The target is a tail fiber assembly protein from Enterobacterales, or possibly one domain of it.

Target sequence: MLTLKNINTYKPEYYDLMPPCLYLQTEDGKDWYYHRLKFQADTLKICYDSDNVIRMASYNAEYICPPSGCSVSEVAPDEVPVGFNDLGDWIFDGAGIVARVYTAEELIAQAEALRAKLLAQATTALAPLQDAIDLDLATDAERTSLDAWKTFRVLLNRLDISTAPDIEWPVKPGRALLDGKA

The site combines a helical face, nearby strand residues and loops rich in acidic and hydrophobic side chains. The binder is an antibody Fv, numbered sequentially along each chain. Its residues carry a VH or VL label; all others belong to the target.

Starting design: VH: QVQLQQSGPRLVRPSQTLSLTCAISGDGIDDYDDYWSWIRQSPSRGLEWLGRTSAKSKLSDDYAVSVKSRITVNPDTSRNQFTLQLNSVTPEDTALYYCARQPSRYSRLRHALQYWGQGTLVTVSS VL: QSALTQPASVSGSPGQSITISCTGTSSDIGGSNYISWYQQHPDKAPKVLLYEVSKRPSGVSSRFSGSKSGNTASLTISGLQAEDQADYHCSSFVSGSPFVFGGGTKLTVL

A model of the two together, with the target as the first chain:
């Protein structure tokens, strides 16, 4: 299993004779573009940061763009955990992919960020509905939607984020299914 | 409240592909990092989880070993739905099929199947 | 067949308490805090009743309680009522393994 550690930008010795692009090398001087060809075809390539958090993954090494200070390793497909994603929930411990253990502070921060995102979405959804009400143009469906989005904001603001991840999130006022159409 | 509405054929011939659709209302399929699962139920096997998909990461798709060679679950964000395709069916695939939501890691129910569709009885026979 | 073992049926009279067992191994029940129970009325989809061994989602009566000892999880229904007549399923989730289910238990009231 190949590992390319601590990849950073560099200027190759014959740079002036080479195509003008961004060149990357490992901490031990291996060129990234040359050595990425040495990964096995069927393995998962994982790109992880200095805290070992997997930030990017692909079965095709060409899709891996390592940020400065990241490392890239390959993992056999049968060693990839059920539920794996490259969304920051998994680490590479040098031997395998293991679930990331979040601190209470990290869990609270994640929940706070999610609440902020949902509040912004609610505010965006409410604006045209409120305009329709204000102009006496609102349909009954628009009035119902306005009340649903306002209720959603109230419930979001009442959440006790300190209990993360033990939170029951309110249901976003949603896309209604149209009868007979998907 | 999130609702899951299933559609698809009730009779499928052996060796054909079983194809089912689960439409989601209340939440968007991509609003959170949720997983969207298919489960089936038969008198002989009880409840059997088949597989899941995530609209956020295709790497997160997982399938039960028993069907892994024949199954695909795909999200369709434009229609707010996800599908099951089970290839090369046999009479052993006759079951009541359910779709279900597994909430994201932000939820206390993140390791449970929170909301279920109403079910679709699929018979595989010639 | 099922990874987890439940009794096929259980019965009780209104007002009584009953307990449904769900037995597995140290790798699914004994080592997991992610044990759930589902209630399924005839011709209806399952509905989550308990999660994380003993926790109740909003709207579930406190008559339903759960516990775990060793490799056996238990669902207890106190003050049994006619509407509790249903099938009950246990499940376990372990990181790196998807959901496994018990075979289900039919509860008959009277």
């Amino acid at each position: 299993m190949l590992t390319l550690k601590n990849i950073n930008t560099y200027k190759p010795e014959y740079y002036d004779l080479m195509p003008p692009c961004l060149y990357l090398q490992t901490e031990d001087g291996k060129d990234w573009y040359y050595h990425r060809l040495k990964f096995q075809a069927d393995t998962l390539k994982i790109c992880y940061d200095s805290d070992n958090v997997i930030r990017m993954a692909s079965y095709n090494a060409e899709y891996i763009c390592p940020p400065s200070g990241c490392s890239v390793s390959e993992v056999a497909p049968d060693e990839v955990p059920v539920g794996f994603n490259d969304l920051g929930d998994w680490i590479f411990d040098g031997a395998g992919i293991v679930a990331r253990v979040y601190t209470a502070e990290e869990l609270i921060a994640q929940a706070e960020a999610l609440r902020a995102k949902l509040l912004a979405q609610a505010t965006t959804a409410l604006a045209p509905l409120q305009d329709a009400i204000d102009l006496d143009l609102a349909t009954d469906a628009e009035r119902t939607s306005l009340d649903a989005w306002k209720t959603f904001r109230v419930l979001l603001n009442r959440l006790d984020i300190s209990t993360a991840p033990d939170i029951e999130w309110p249901v976003k006022p949603g896309r209604a299914l149209l009868d007979g159409k998907a | 409240q999130v609702q899951l509405q299933q559609s698809g054929p009730r009779l499928v011939r052996p060796s054909q592909t079983l194809s089912l659709t689960c439409a989601i209302s209340g939440d968007g399929i991509d609003d959170y990092d949720d997983y969207w699962s298919w489960i089936r139920q038969s008198p002989s096997r009880g409840l059997e989880w088949l597989g899941r998909t995530s609209a956020k990461s295709k790497l997160s798709d997982d399938y039960a070993v028993s069907v892994k060679s024949r199954i695909t679950v795909n999200p369709d964000t434009s229609r707010n739905q996800f599908t099951l395709q089970l290839n090369s069916v046999t009479p052993e695939d006759t079951a009541l099929y359910y779709c279900a939501r597994q909430p994201s890691r932000y939820s206390r129910l993140r390791h449970a199947l929170q909301y279920w569709g109403q079910g679709t009885l699929v018979t595989v026979s010639s | 067949q099922s990874a987890l073992t439940q009794p096929a049926s259980v019965s009780g009279s209104p007002g009584q308490s009953i307990t449904i067992s769900c037995t597995g191994t140290s790798s699914d029940i004994g080592g997991s805090n992610y044990i759930s129970w589902y209630q399924q009325h005839p011709d209806k989809a399952p509905k989550v009743l308990l999660y994380e061994v003993s926790k109740r989602p909003s709207g579930v009566s406190s008559r339903f309680s759960g516990s775990k000892s060793g490799n056996t999880a238990s669902l207890t229904i106190s003050g049994l009522q006619a509407e509790d007549q249903a099938d009950y399923h246990c499940s376990s989730f372990v990181s790196g393994s998807p959901f496994v289910f018990g075979g289900g238990t039919k509860l008959t009231v009277l």

All structures here, and all gains, losses and ties, are computed estimates rather than measurements. Each variant is made from the template, the best design so far, and compared with it.

## Variant 1

Suppose we introduce VH S60K/R110V. What happens to binding?

Result: Predicted binding decreases. CDR-H2 gains a positive charge and CDR-H3 loses one. Neither the starting design nor this variant has a reliable placement on the target, so contacts cannot explain the drop.

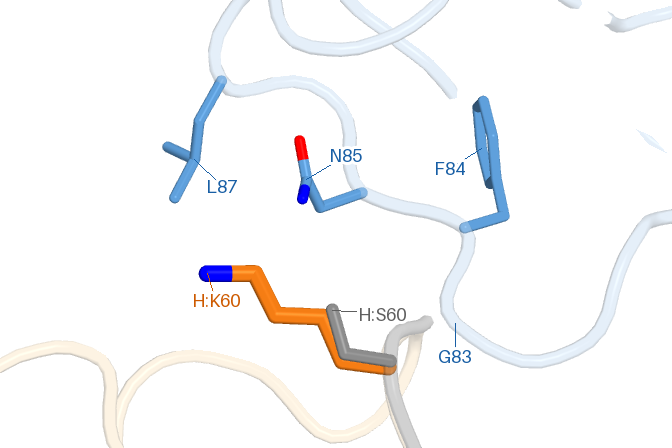
VH S60K, old side chain gray and new orange, with target Gly83, Phe84, Asn85 and Leu87 in blue. The close-ups each come from a single predicted structure, whose polar contacts are dashed; only those that persist from model to model count as bonds in the text.

## Variant 2

Does VH R108K/VL P98S gain or lose affinity relative to the template?

Result: It loses predicted affinity. CDR-H3 keeps its charge and CDR-L3 gives up a rigid proline, but the binding geometry remains too uncertain to interpret.

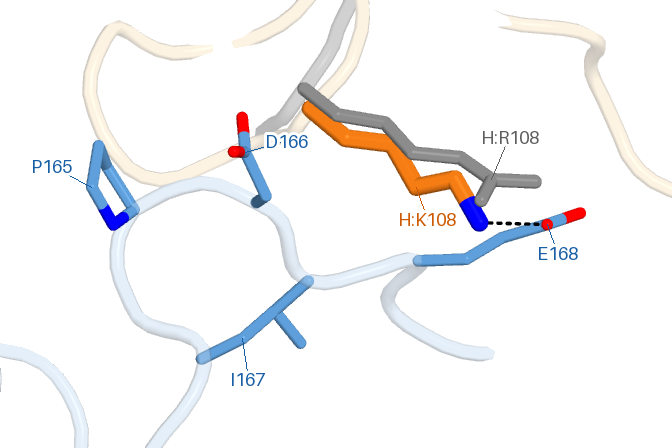
VH R108K with target Pro165, Asp166, Ile167 and Glu168.

## Variant 3

VH Y32I/VL S58Y: good idea or bad idea for binding?

Result: Bad idea; modelled binding drops. CDR-H1 loses an aromatic ring and CDR-L2 gains one. There are no trustworthy contacts to say why this hurts.

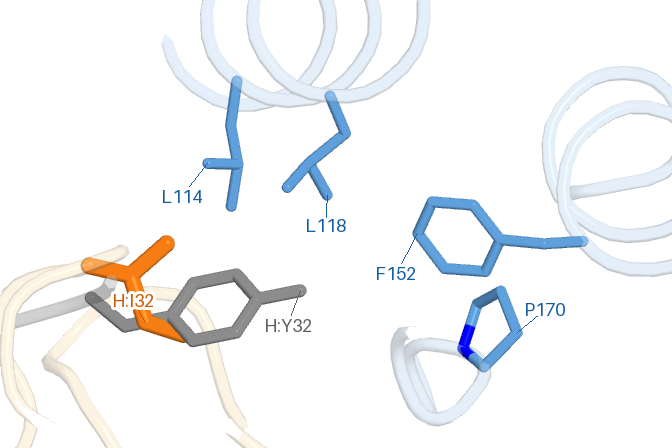
VH Y32I with target Leu114, Leu118, Phe152 and Pro170.

## Variant 4

Would you expect VL G96S/P98V to help the binder engage?

Result: No, it is expected to hinder engagement. Replacing glycine and proline could reshape CDR-L3, though the complex is too uncertain to tell.

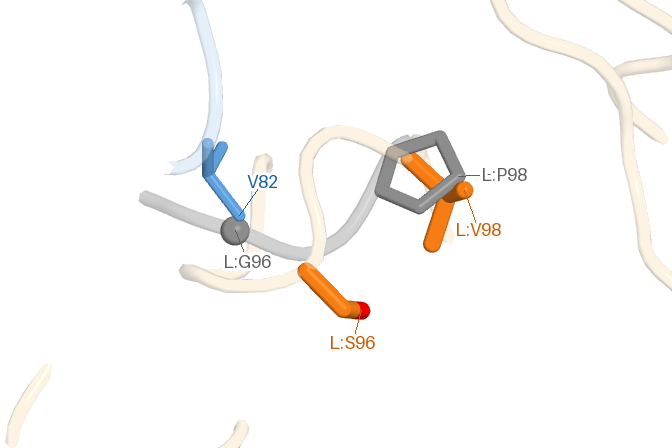
VL G96S/P98V with target Val82, the old binder overlaid on the new pose.

## Variant 5

What happens to binding with VH L59P/R108S?

Result: Computed binding decreases. Proline constrains CDR-H2 and serine removes a CDR-H3 charge, again without a dependable pose. The starting design remains the template.

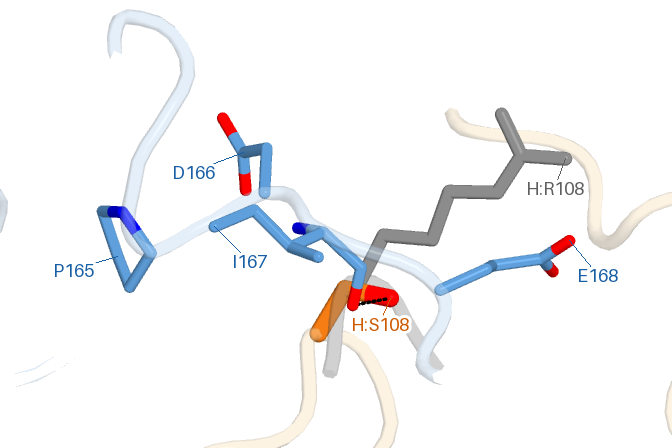
VH R108S with target Pro165, Asp166, Ile167 and Glu168.

## Variant 6

Is affinity gained or lost with VH Y106L?

Result: Predicted affinity rises greatly, and this becomes the template. The binder now has a well-defined pose, with VH Leu106 in CDR-H3 resting against Gln110 and its backbone hydrogen-bonding to Trp169. Leucine plausibly fits a space beside the helix that cannot accommodate tyrosine's larger ring.

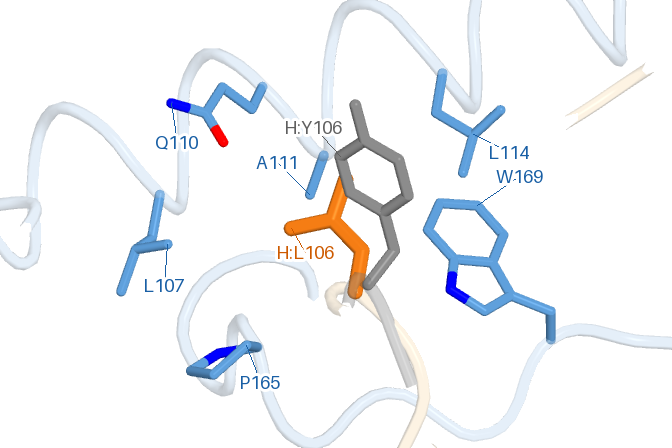
VH Y106L with target Leu107, Gln110, Ala111, Leu114, Pro165 and Trp169.

## Variant 7

Is VH S107L/R110L a good or bad idea?

Result: Bad idea; predicted binding drops sharply. In CDR-H3, VH Ser107 makes a backbone hydrogen bond with Pro165, while VH Arg110 lies against Pro165 and forms a salt bridge with Asp166. VH Leu107 touches Trp169 instead, and VH Leu110 finds no lasting partner.

VH Arg108 picks up Asp166 but loses its backbone bond with Ile167. Added hydrophobicity seems a poor substitute for polar pairing along this acidic loop.

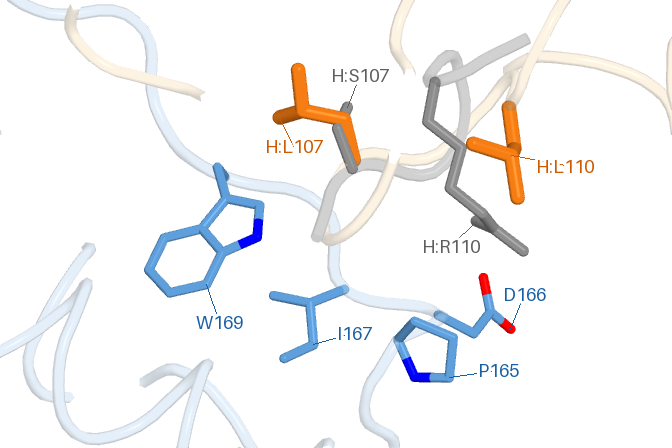
VH S107L/R110L with target Pro165, Asp166, Ile167 and Trp169.

## Variant 8

Should VH R108W/VL S58Y help engagement?

Result: No, engagement is predicted to weaken. Tryptophan preserves arginine's packing along Asp166 to Glu168 and adds a backbone bond with Pro165, but forfeits the Glu168 salt bridge. VL Ser58's hydrogen bond to Glu168 also goes, with no steady contact from tyrosine. Depriving that carboxylate of both partners may outweigh the gains.

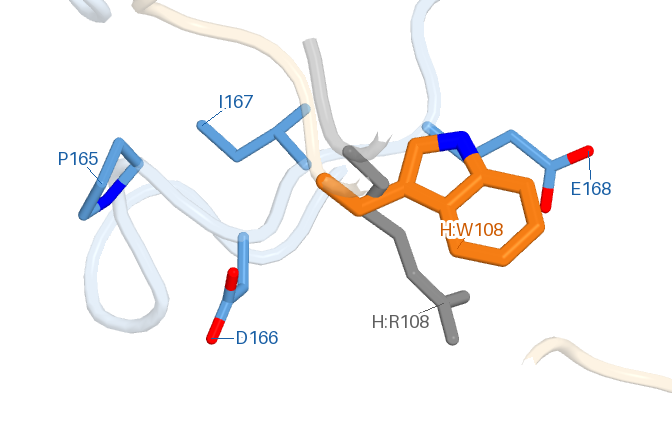
VH R108W with target Pro165, Asp166, Ile167 and Glu168.

## Variant 9

If we introduce VH L106Y/VL P98V, how does binding respond?

Result: Modelled binding decreases steeply, and the defined pose is lost. VL Pro98 only grazes Val82, whereas VH Leu106 engages Gln110 and Trp169. Given variant 6, the returning tyrosine is the likelier cause.

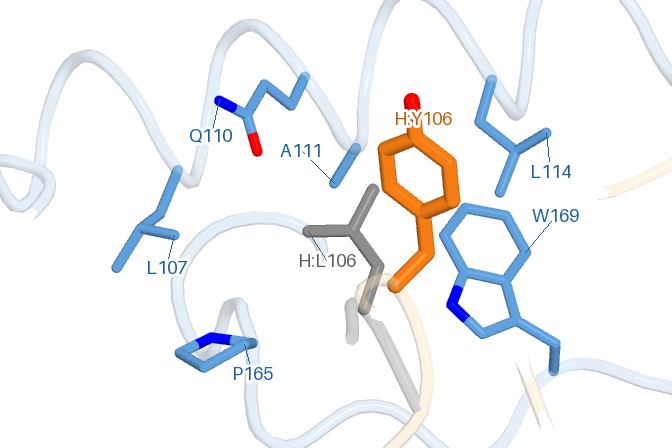
VH L106Y with target Leu107, Gln110, Ala111, Leu114, Pro165 and Trp169.

## Variant 10

Does VH D27Y/R105N gain or lose affinity?

Result: Neither is predicted, so the template stays. VH Arg105 in CDR-H3 pairs with Asp89, leans on Tyr102 and hydrogen-bonds to Gln110; asparagine manages only a hydrogen bond to Asp89. In CDR-H1, VH Tyr27 settles against Val171, where aspartate merely brushes Lys172.

Elsewhere, VH Tyr32 gains contact with Trp169 and Pro170, while VH Asp31 loses its Lys172 salt bridge. Gains and losses may cancel.

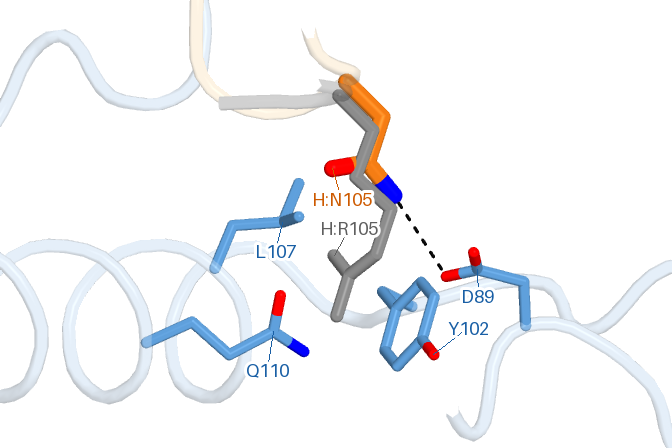
VH R105N with target Asp89, Tyr102, Leu107 and Gln110.

## Variant 11

VH Y32F/R108K: good or bad for binding?

Result: Good; predicted affinity rises, and both replacements enter the template. Lacking tyrosine's hydroxyl, VH Phe32 still contacts Leu114 and Leu118 and adds Trp169, which may suit this hydrophobic patch. VH Lys108 stops packing against Ile167 but retains the backbone bond to it and the Glu168 salt bridge. Neither replacement can be credited alone.

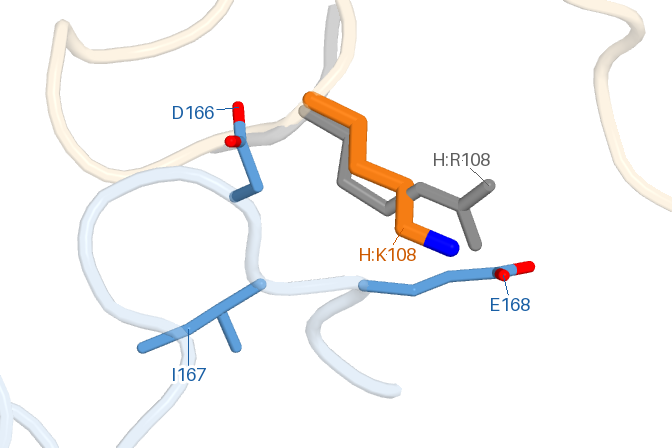
VH R108K with target Asp166, Ile167 and Glu168.

## Variant 12

Would VH R110T/VL S97D help the binder engage?

Result: No, it is expected to hinder engagement. Short, neutral threonine loses arginine's hold on Pro165 and Asp166, while VL position 97 only skims Val82 before and after. As in variant 7, losing a positive charge beside Asp166 is a plausible cause, though CDR-H1 contacts shift too.

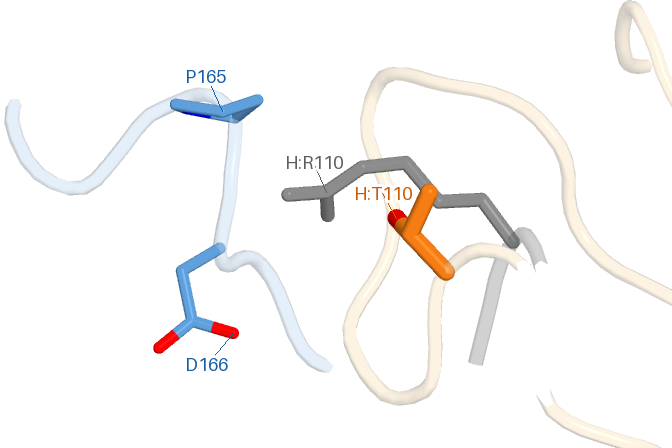
VH R110T with target Pro165 and Asp166.

## Variant 13

What does introducing VH F32H/VL P98S do to binding?

Result: Computed binding increases, making this the template. VH His32 keeps a ring against Leu114 and Trp169 but leaves Leu118, and VL Ser98 gives up proline's contact with Val82. Contacts are lost elsewhere too, so they do not explain the gain.

Both replacements from variant 2 are now carried forward, suggesting that their effects depend on the surrounding sequence.

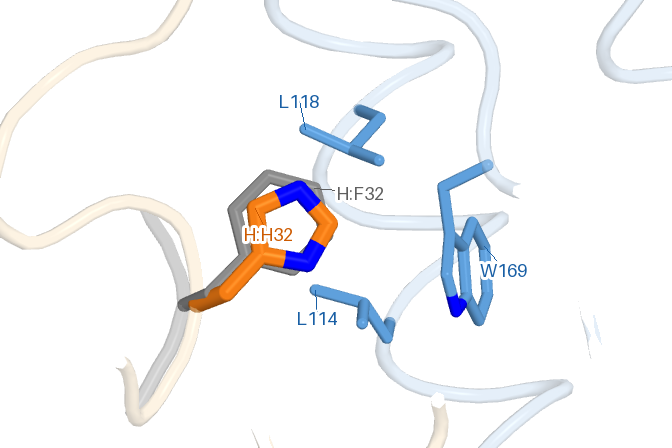
VH F32H with target Leu114, Leu118 and Trp169.

## Variant 14

Does VH L106S lose or gain affinity?

Result: It loses a great deal of predicted affinity. Leucine sits against Gln110 with its backbone bonded to Trp169; with serine, no reliable pose remains. Since tyrosine also fares poorly, this position appears to need a medium-sized hydrophobic side chain.

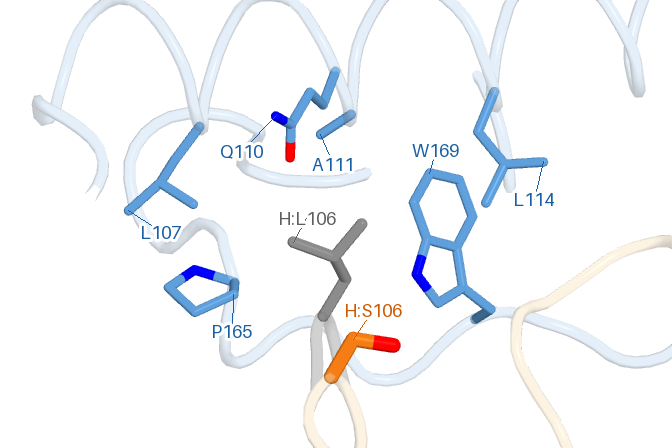
VH L106S with target Leu107, Gln110, Ala111, Leu114, Pro165 and Trp169.

## Variant 15

Is VH G26L/D31I a good or bad idea for binding?

Result: Bad idea; modelled binding drops. In CDR-H1, VH Gly26 lightly touches Val171 to Gly174, while VH Asp31 pairs with Lys172 and bonds through its backbone to Lys117. Neither replacement holds a contact, and VH His32 leaves Leu114 and Trp169. Variant 10 tolerates losing that salt bridge, so wider loop disruption may matter more.

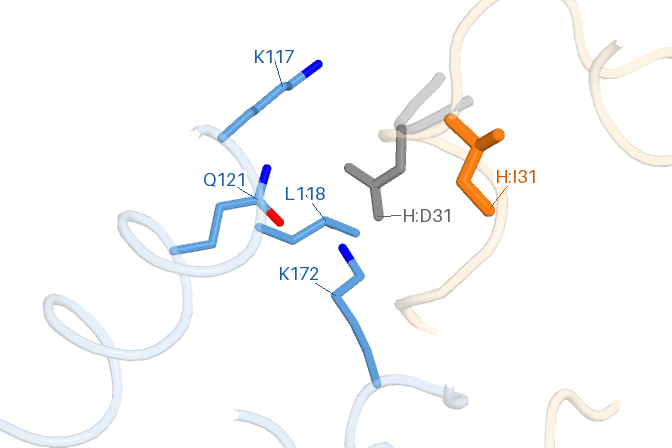
VH D31I with target Lys117, Leu118, Gln121 and Lys172.

## What the predictions favor

The best design is variant 13, carrying VH Y32H/Y106L/R108K and VL P98S. It has a confidently modelled interface and is predicted to bind far better than the start.

Final design: VH: QVQLQQSGPRLVRPSQTLSLTCAISGDGIDDHDDYWSWIRQSPSRGLEWLGRTSAKSKLSDDYAVSVKSRITVNPDTSRNQFTLQLNSVTPEDTALYYCARQPSRLSKLRHALQYWGQGTLVTVSS VL: QSALTQPASVSGSPGQSITISCTGTSSDIGGSNYISWYQQHPDKAPKVLLYEVSKRPSGVSSRFSGSKSGNTASLTISGLQAEDQADYHCSSFVSGSSFVFGGGTKLTVL

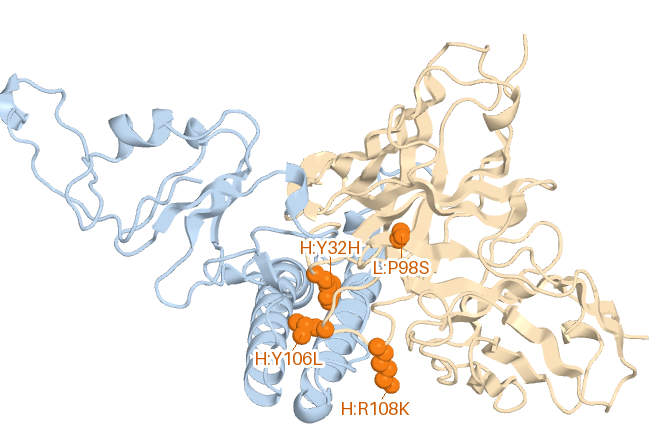
The final complex, target pale blue and binder pale orange, with side chains changed from the start as orange spheres.

The predictions favor an interface centered on CDR-H3, most clearly with leucine at VH 106 against Gln110. Around it, they favor positive side chains at VH 108 and 110, facing Glu168 and Asp166, and backbone pairing from VH 107 and 108 to Pro165 and Ile167. VH Arg105 reaches Asp89 but appears more replaceable.

Support comes from a compact ring at VH 32 against Leu114 and Trp169, VH Leu59 and Ser60 beside Phe84, and VL Ser58 bonding to Glu168.

The predictions argue against tyrosine or serine at VH 106. Less certainly, because those replacements come in pairs, they also argue against removing the positive charges facing the acidic loop or placing bulky hydrophobic residues at VH 26 and 31.